# Minibinder mutations against viral A-type inclusion protein

Target, viral A-type inclusion protein (possibly a single domain): MKHVEQDLTTMRKAIDKARDMRYRAEAKLEELENQRTRLLNELEDLGVSPDSLDDEINRLEREIEQSLNDTWALIPRELINNE

Starting binder: SAANKLFGGDIIAAKARENRAMSNKIAKIKALRRLLRVLRKLEAGGLSREERESLRQEAIDIMEELERIP

Backbone model:
Amino acid sequence: MKHVEQDLTTMRKAIDKARDMRYRAEAKLEELENQRTRLLNELEDLGVSPDSLDDEINRLEREIEQSLNDTWALIPRELINNE
Amino acid sequence: SAANKLFGGDIIAAKARENRAMSNKIAKIKALRRLLRVLRKLEAGGLSREERESLRQEAIDIMEELERIP
């Protein structure tokens, strides 16, 4: 009787632990899926493919460098060189 | 000649706005690249508990950074 009661209690605790582990795992998976969906939506809004992120960053960095150079060329030098 | 001065200033101001918007876009794409790398590591598995918690916190920090970019 005492051995059977200990076994049933141990089994009940293991079942409860497994249920809690499954619940926590399911919540983590849902969180990751939500984060991934938001990330993909943000990239779509920016017009950037996840597969070409590095290339797009390099392209944009070259583009802004050129745009900044073009902007500086519009400013008269006498307004820049005050020391 | 006053019209020329106004057009010159307006063009520079428009360029500055374009440059700021492009800079913000680059910052967002860079943050999204970092976030994608974090999520891929979490999805791949094989991490210790400490590594998973650190990566989850990093993902949260990146998302907060994204909210601060105009």

Every structure and outcome here is a model's prediction, not a measurement.

## Step 1: Methionine 22 to tryptophan

Methionine 22 to tryptophan is likely a setback. On the binder's first helix, Met22 rests against the target's Glu63 and Ile64. Tryptophan also reaches target Leu60, but binder Asn19 stops packing against target Ser67, so the rigid ring may crowd the site. The starting design remains the baseline.

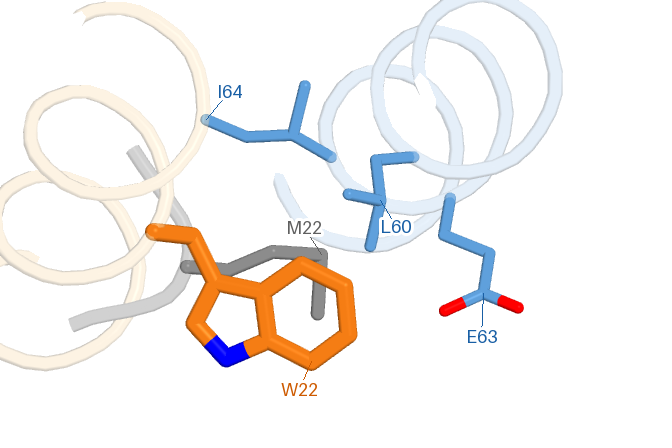
Methionine 22 to tryptophan near Leu60, Glu63 and Ile64, with the old side chain gray, the new one orange and target residues blue. Each close-up shows one of several predicted models, with close polar atoms joined by dashes; a bond that most other predictions lack is treated as absent in the text.

## Step 2: Isoleucine 12 to phenylalanine, arginine 33 to alanine

This pair sharply weakens predicted affinity. Phe12 keeps target Ile75 but trades Leu74 for Thr71. Ala33 still touches target Leu53, while losing Ile57 and the salt bridge to Asp54. That loss is a plausible cause, though neither mutation is tested alone.

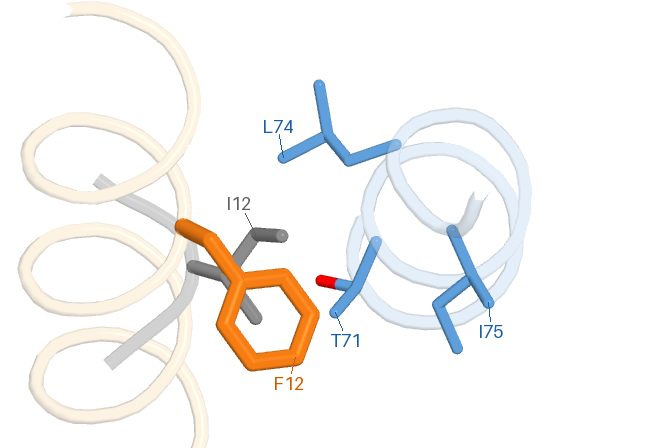
Isoleucine 12 to phenylalanine, with target Thr71, Leu74 and Ile75.

## Step 3: Lysine 28 to alanine

Should lysine 28 become alanine, recognition of the target is expected to deteriorate greatly. The variant cannot be placed reliably on the target. Binder Lys28 only grazes target Leu46, so its contacts do not explain the result.

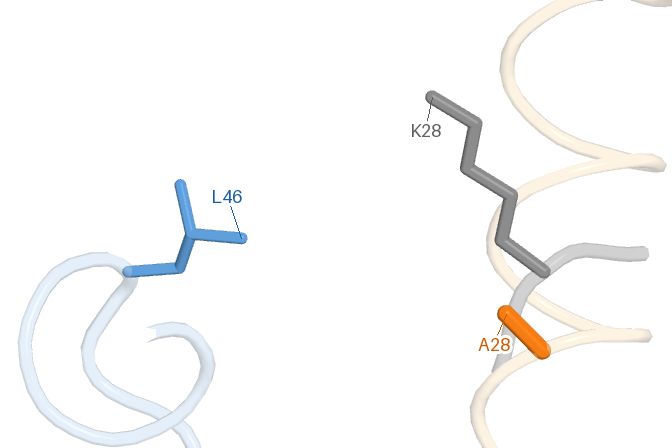
Lysine 28 to alanine, with target Leu46.

## Step 4: Arginine 33 to tyrosine

For arginine 33 to tyrosine, the computed verdict is strongly destabilizing for binding. No dependable complex emerges. Arginine lays its chain against the target's Leu53 and Ile57 and pairs its charge with Asp54, a double role that a neutral ring probably cannot fill.

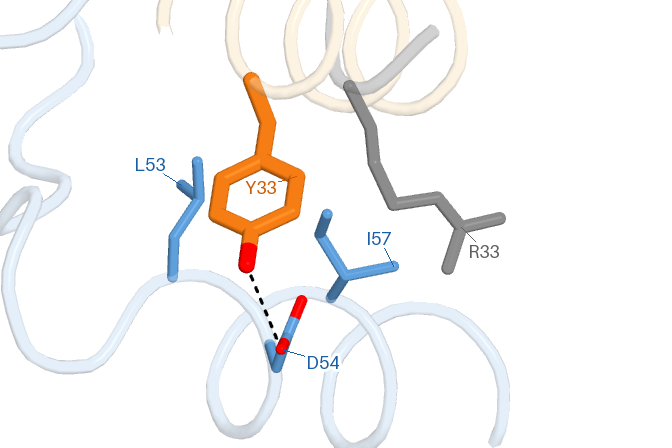
Arginine 33 to tyrosine, with target Leu53, Asp54 and Ile57.

## Step 5: Methionine 22 to serine, glutamate 43 to aspartate

Judged against the baseline, this variant's predicted hold is far looser. Its placement is uncertain. Serine may be too short to replace methionine against target Ile64, but binder Glu43, which brushes target Arg36, is shortened too, so the cause is unresolved.

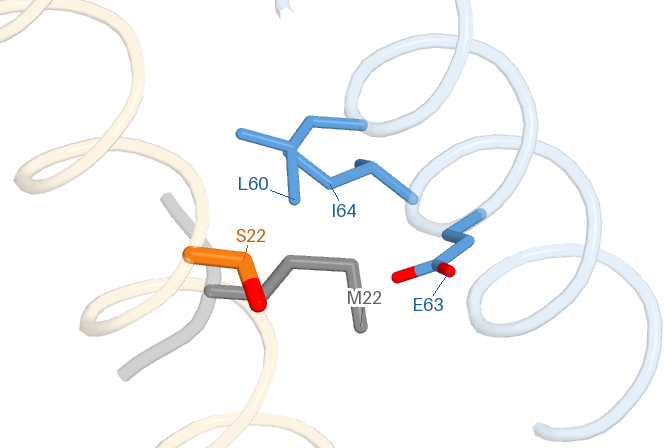
Methionine 22 to serine, with target Leu60, Glu63 and Ile64.

## Step 6: Asparagine 19 to leucine, leucine 32 to methionine

These mutations together are likely a setback. Leu19 gains packing against target Ile64 but cannot make asparagine's hydrogen bonds to Ser67 and Thr71. Met32 keeps the target's Leu39, Glu42 and Leu43 and adds Leu46. The missing hydrogen bonds are the more obvious suspect.

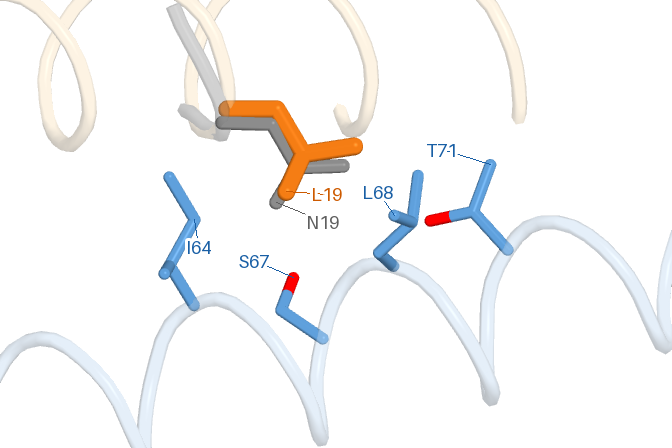
Asparagine 19 to leucine, with target Ile64, Ser67, Leu68 and Thr71.

## Step 7: Lysine 30 to phenylalanine, methionine 63 to phenylalanine

The two phenylalanines greatly weaken modelled affinity. No convincing binding arrangement remains. Lys30 lies against target Ile57 and forms a salt bridge with Glu61, while Met63, on the binder's second helix, meets target Gln35. Either the lost charge or the added bulk could be responsible.

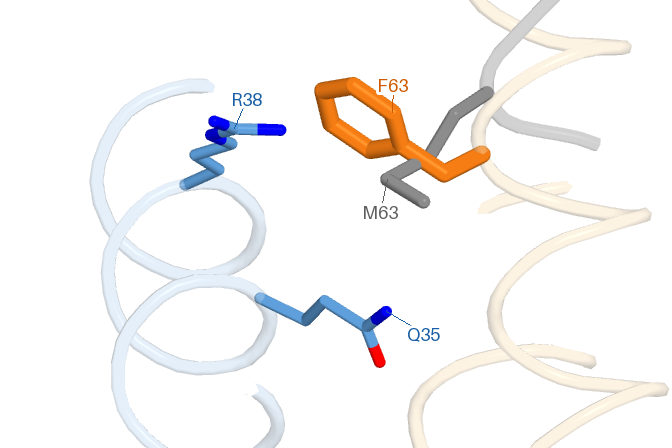
Methionine 63 to phenylalanine, with target Gln35 and Arg38.

## Step 8: Asparagine 4 to serine, arginine 56 to leucine

Should both mutations be made, recognition is predicted to deteriorate. Position 4 has no lasting target contact either way. Leu56 removes a positive charge beside target Lys28 and packs against target Leu32 instead. However, binder Ile29 loses target Val48 and binder Leu39 loses target Gln35, which may outweigh the relief from repulsion.

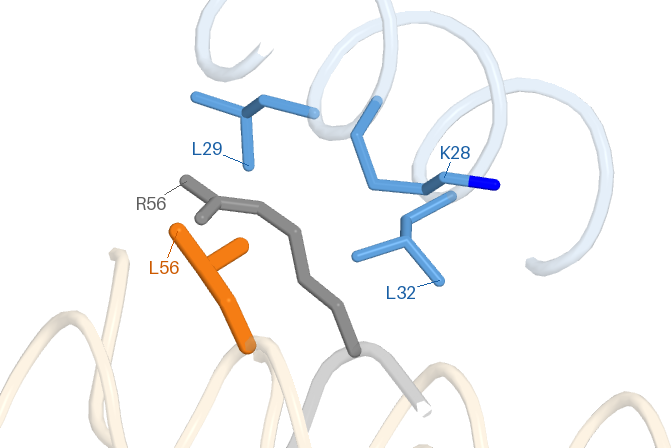
Arginine 56 to leucine, with target Lys28, Leu29 and Leu32.

## Step 9: Lysine 28 to proline

The computed verdict on lysine 28 to proline is severely destabilizing for binding. The model finds no trustworthy fit. Proline could kink the binder's first helix, but helix-friendly alanine also fares badly here, suggesting that the lysine itself matters.

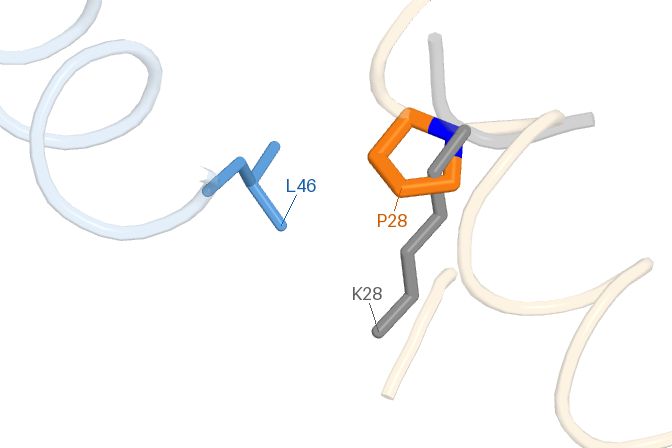
Lysine 28 to proline, with target Leu46.

## Step 10: Leucine 32 to glutamate

Compared with the baseline, the glutamate 32 variant's expected hold is much looser. It has no well-defined position on the target. Binder Leu32 sits against the target's Leu39, Glu42 and Leu43, where a carboxylate would probably face both partial burial and a like charge.

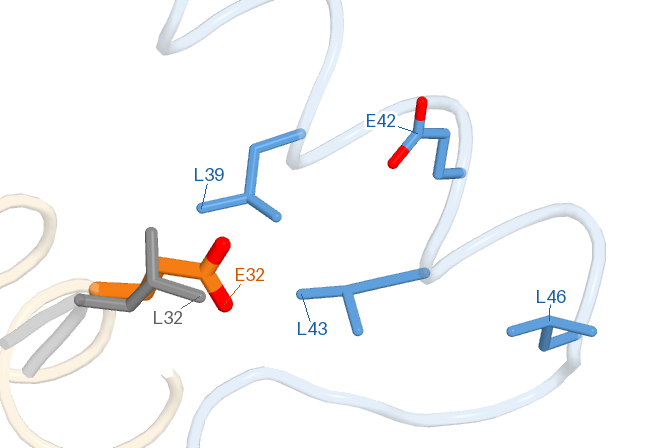
Leucine 32 to glutamate, with target Leu39, Glu42, Leu43 and Leu46.

## Step 11: Methionine 22 to arginine

Methionine 22 to arginine is likely an improvement. Like tryptophan, arginine contacts the target's Leu60, Glu63 and Ile64, but it is flexible and adds a salt bridge to Glu63. Binder Lys25 also gains a hydrogen bond to the backbone of target Leu46. These gains apparently outweigh binder Asn19 losing its hydrogen bond to target Thr71. This variant becomes the baseline.

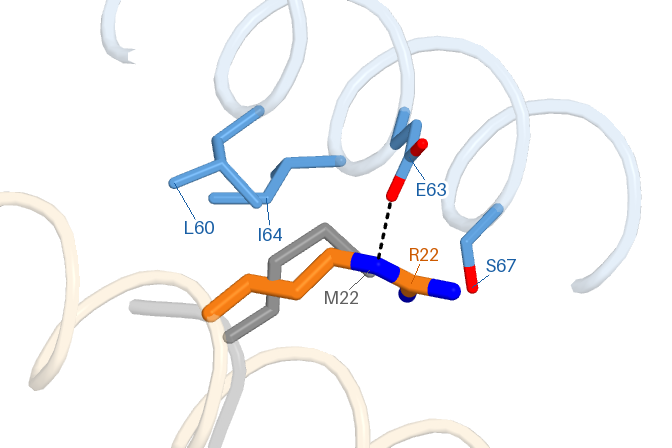
Methionine 22 to arginine, with target Leu60, Glu63, Ile64 and Ser67.

## Step 12: Arginine 22 to glutamine, alanine 59 to arginine

This combination improves predicted affinity. Gln22 gives up the salt bridge and touches only target Ile64, while binder Asn19 recovers its hydrogen bond to target Thr71. On the second helix, Arg59 forms a hydrogen bond with target Gln35, which alanine scarcely reaches. Neither mutation can be credited alone, and both enter the baseline.

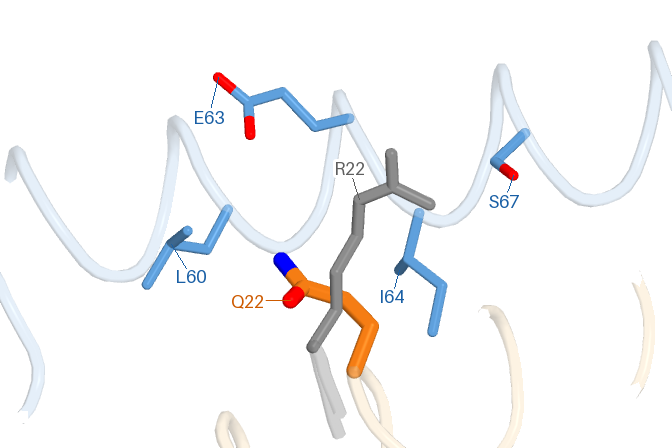
Arginine 22 to glutamine, with target Leu60, Glu63, Ile64 and Ser67.

## Step 13: Asparagine 19 to aspartate

Should asparagine 19 become aspartate, recognition is expected to continue essentially unaltered. The similarly shaped aspartate keeps the hydrogen bonds to the target's Ser67 and Thr71, presumably because their hydroxyls can donate to either side chain. The baseline keeps asparagine.

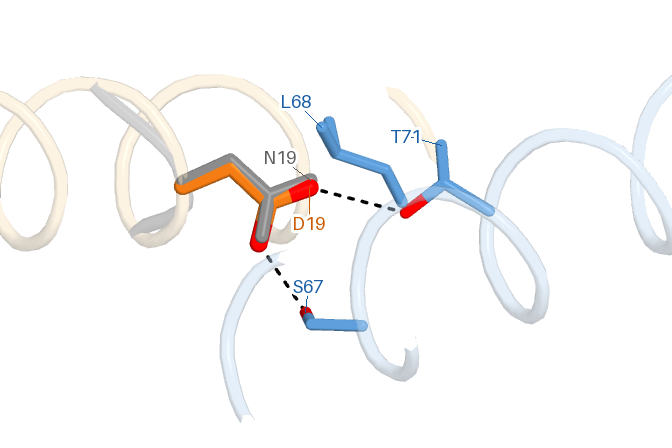
Asparagine 19 to aspartate, with target Ser67, Leu68 and Thr71.

## Step 14: Isoleucine 12 to lysine, leucine 39 to arginine

The modelled verdict on this pair is strongly destabilizing for binding. The complex cannot be predicted reliably. Binder Ile12 covers the target's nonpolar Leu74 and Ile75, and binder Leu39 meets the target's Gln35 and positively charged Arg36. A positive charge could be unwelcome at either site.

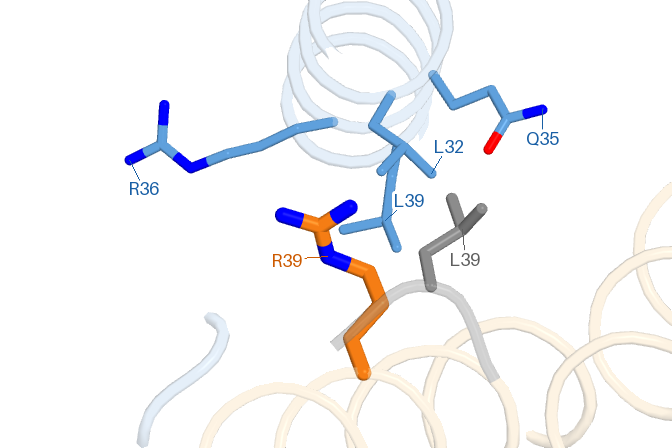
Leucine 39 to arginine, with target Leu32, Gln35, Arg36 and Leu39.

## Step 15: Lysine 25 to threonine, isoleucine 26 to threonine

Judged against the baseline, the double threonine variant's predicted hold is far looser. No clear docking position is found. Thr25 is probably too short for lysine's hydrogen bond to the backbone of target Leu46, and Thr26 offers less nonpolar surface to the target's Leu60, Glu61 and Ile64. Threonines may also weaken the helix.

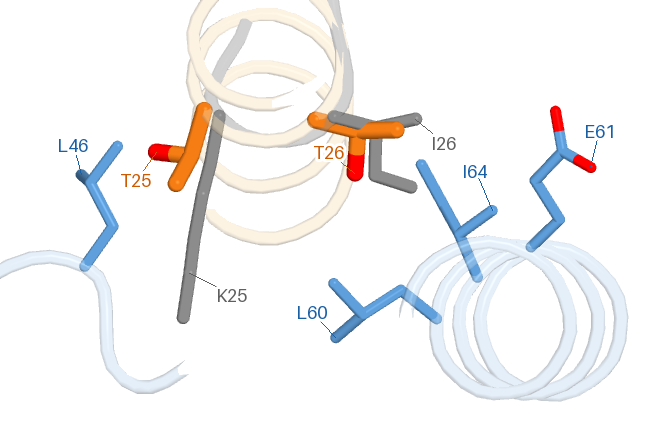
Lysine 25 to threonine and isoleucine 26 to threonine, laid onto the earlier design's pose, with target Leu46, Leu60, Glu61 and Ile64.

## Step 16: Isoleucine 29 to valine, leucine 32 to methionine

This pair is likely an improvement. Val29 keeps the target's Val48 and Ile57 and trades Leu46 for Leu43, while Met32 preserves leucine's contacts. Binder Arg59 gains a salt bridge to target Glu31. The two nonpolar side chains may fit better together, and both join the baseline. Methionine's presence here also points toward Leu19 as the trouble in step 6.

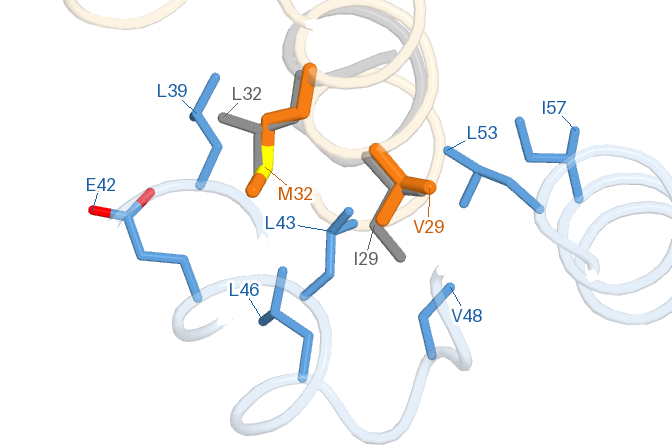
Isoleucine 29 to valine and leucine 32 to methionine, with target Leu39, Glu42, Leu43, Leu46, Val48, Leu53 and Ile57.

## Step 17: Asparagine 19 to aspartate

On the new baseline, asparagine 19 to aspartate leaves predicted affinity about as is. The hydrogen bonds to the target's Ser67 and Thr71 again persist, as does packing against Ser67 and Leu68. Asparagine stays.

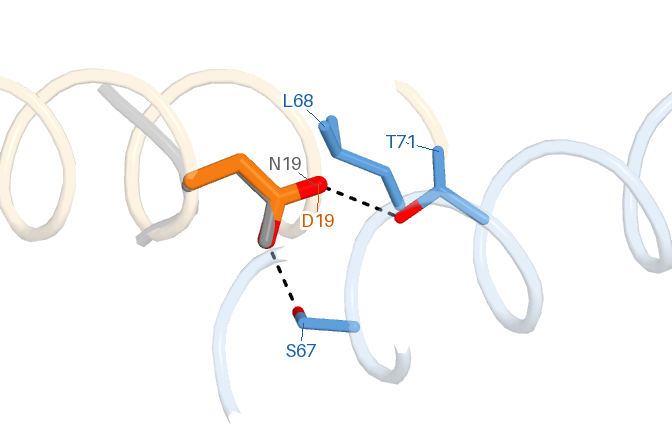
Asparagine 19 to aspartate, with target Ser67, Leu68 and Thr71.

## Step 18: Leucine 36 to glutamine, arginine 37 to glycine

Should these mutations be made, recognition is predicted to deteriorate. Gln36 keeps target Leu39 but loses Arg36 and Leu40. Gly37 gives up the salt bridge to target Asp54 and may loosen the helix. Either could contribute, and neither is kept.

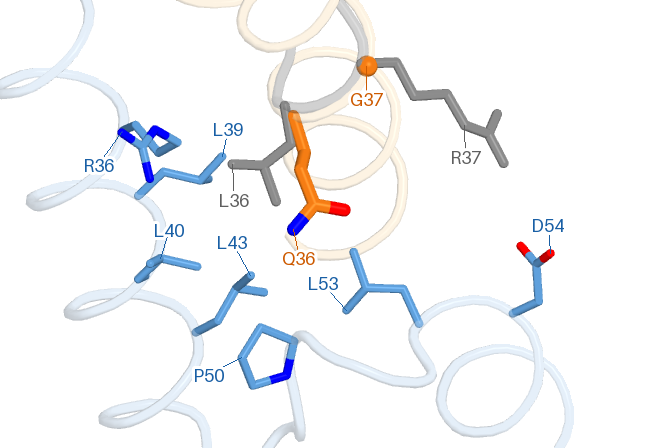
Leucine 36 to glutamine and arginine 37 to glycine, with target Arg36, Leu39, Leu40, Leu43, Pro50, Leu53 and Asp54.

## The final design

The best design, from step 16, carries Gln22, Val29, Met32 and Arg59. It is predicted to bind far better than the starting design, with a confidently modelled interface.

Final binder: SAANKLFGGDIIAAKARENRAQSNKIAKVKAMRRLLRVLRKLEAGGLSREERESLRQERIDIMEELERIP

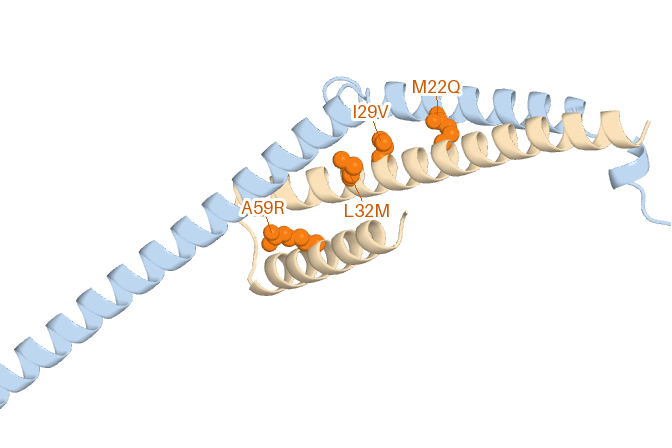
The final complex, with the target pale blue, the binder pale orange and side chains that differ from the start as orange spheres.

## What the target wants

The predictions favor a long helix with nonpolar side chains at binder positions 12, 26, 29, 32, 36 and 39, following the target's leucine- and isoleucine-rich face. Valine 29 with methionine 32 is the preferred pairing among those tried.

Polar contacts complete the fit. Binder Lys30 pairs with target Glu61, binder Arg33 and Arg37 with target Asp54, and binder Arg59 with target Glu31 and Gln35. Binder Lys25 reaches the backbone of target Leu46. Position 19 suits asparagine or aspartate, which hydrogen-bond to the target's Ser67 and Thr71. Position 22 suits a long, flexible side chain such as arginine or, alongside Arg59, glutamine.

The predictions argue against tryptophan at 22, glutamate at 32, tyrosine at 33, and alanine or proline in place of binder Lys28. Paired mutations also caution, less decisively, against making the nonpolar positions polar or removing the binder's salt bridges.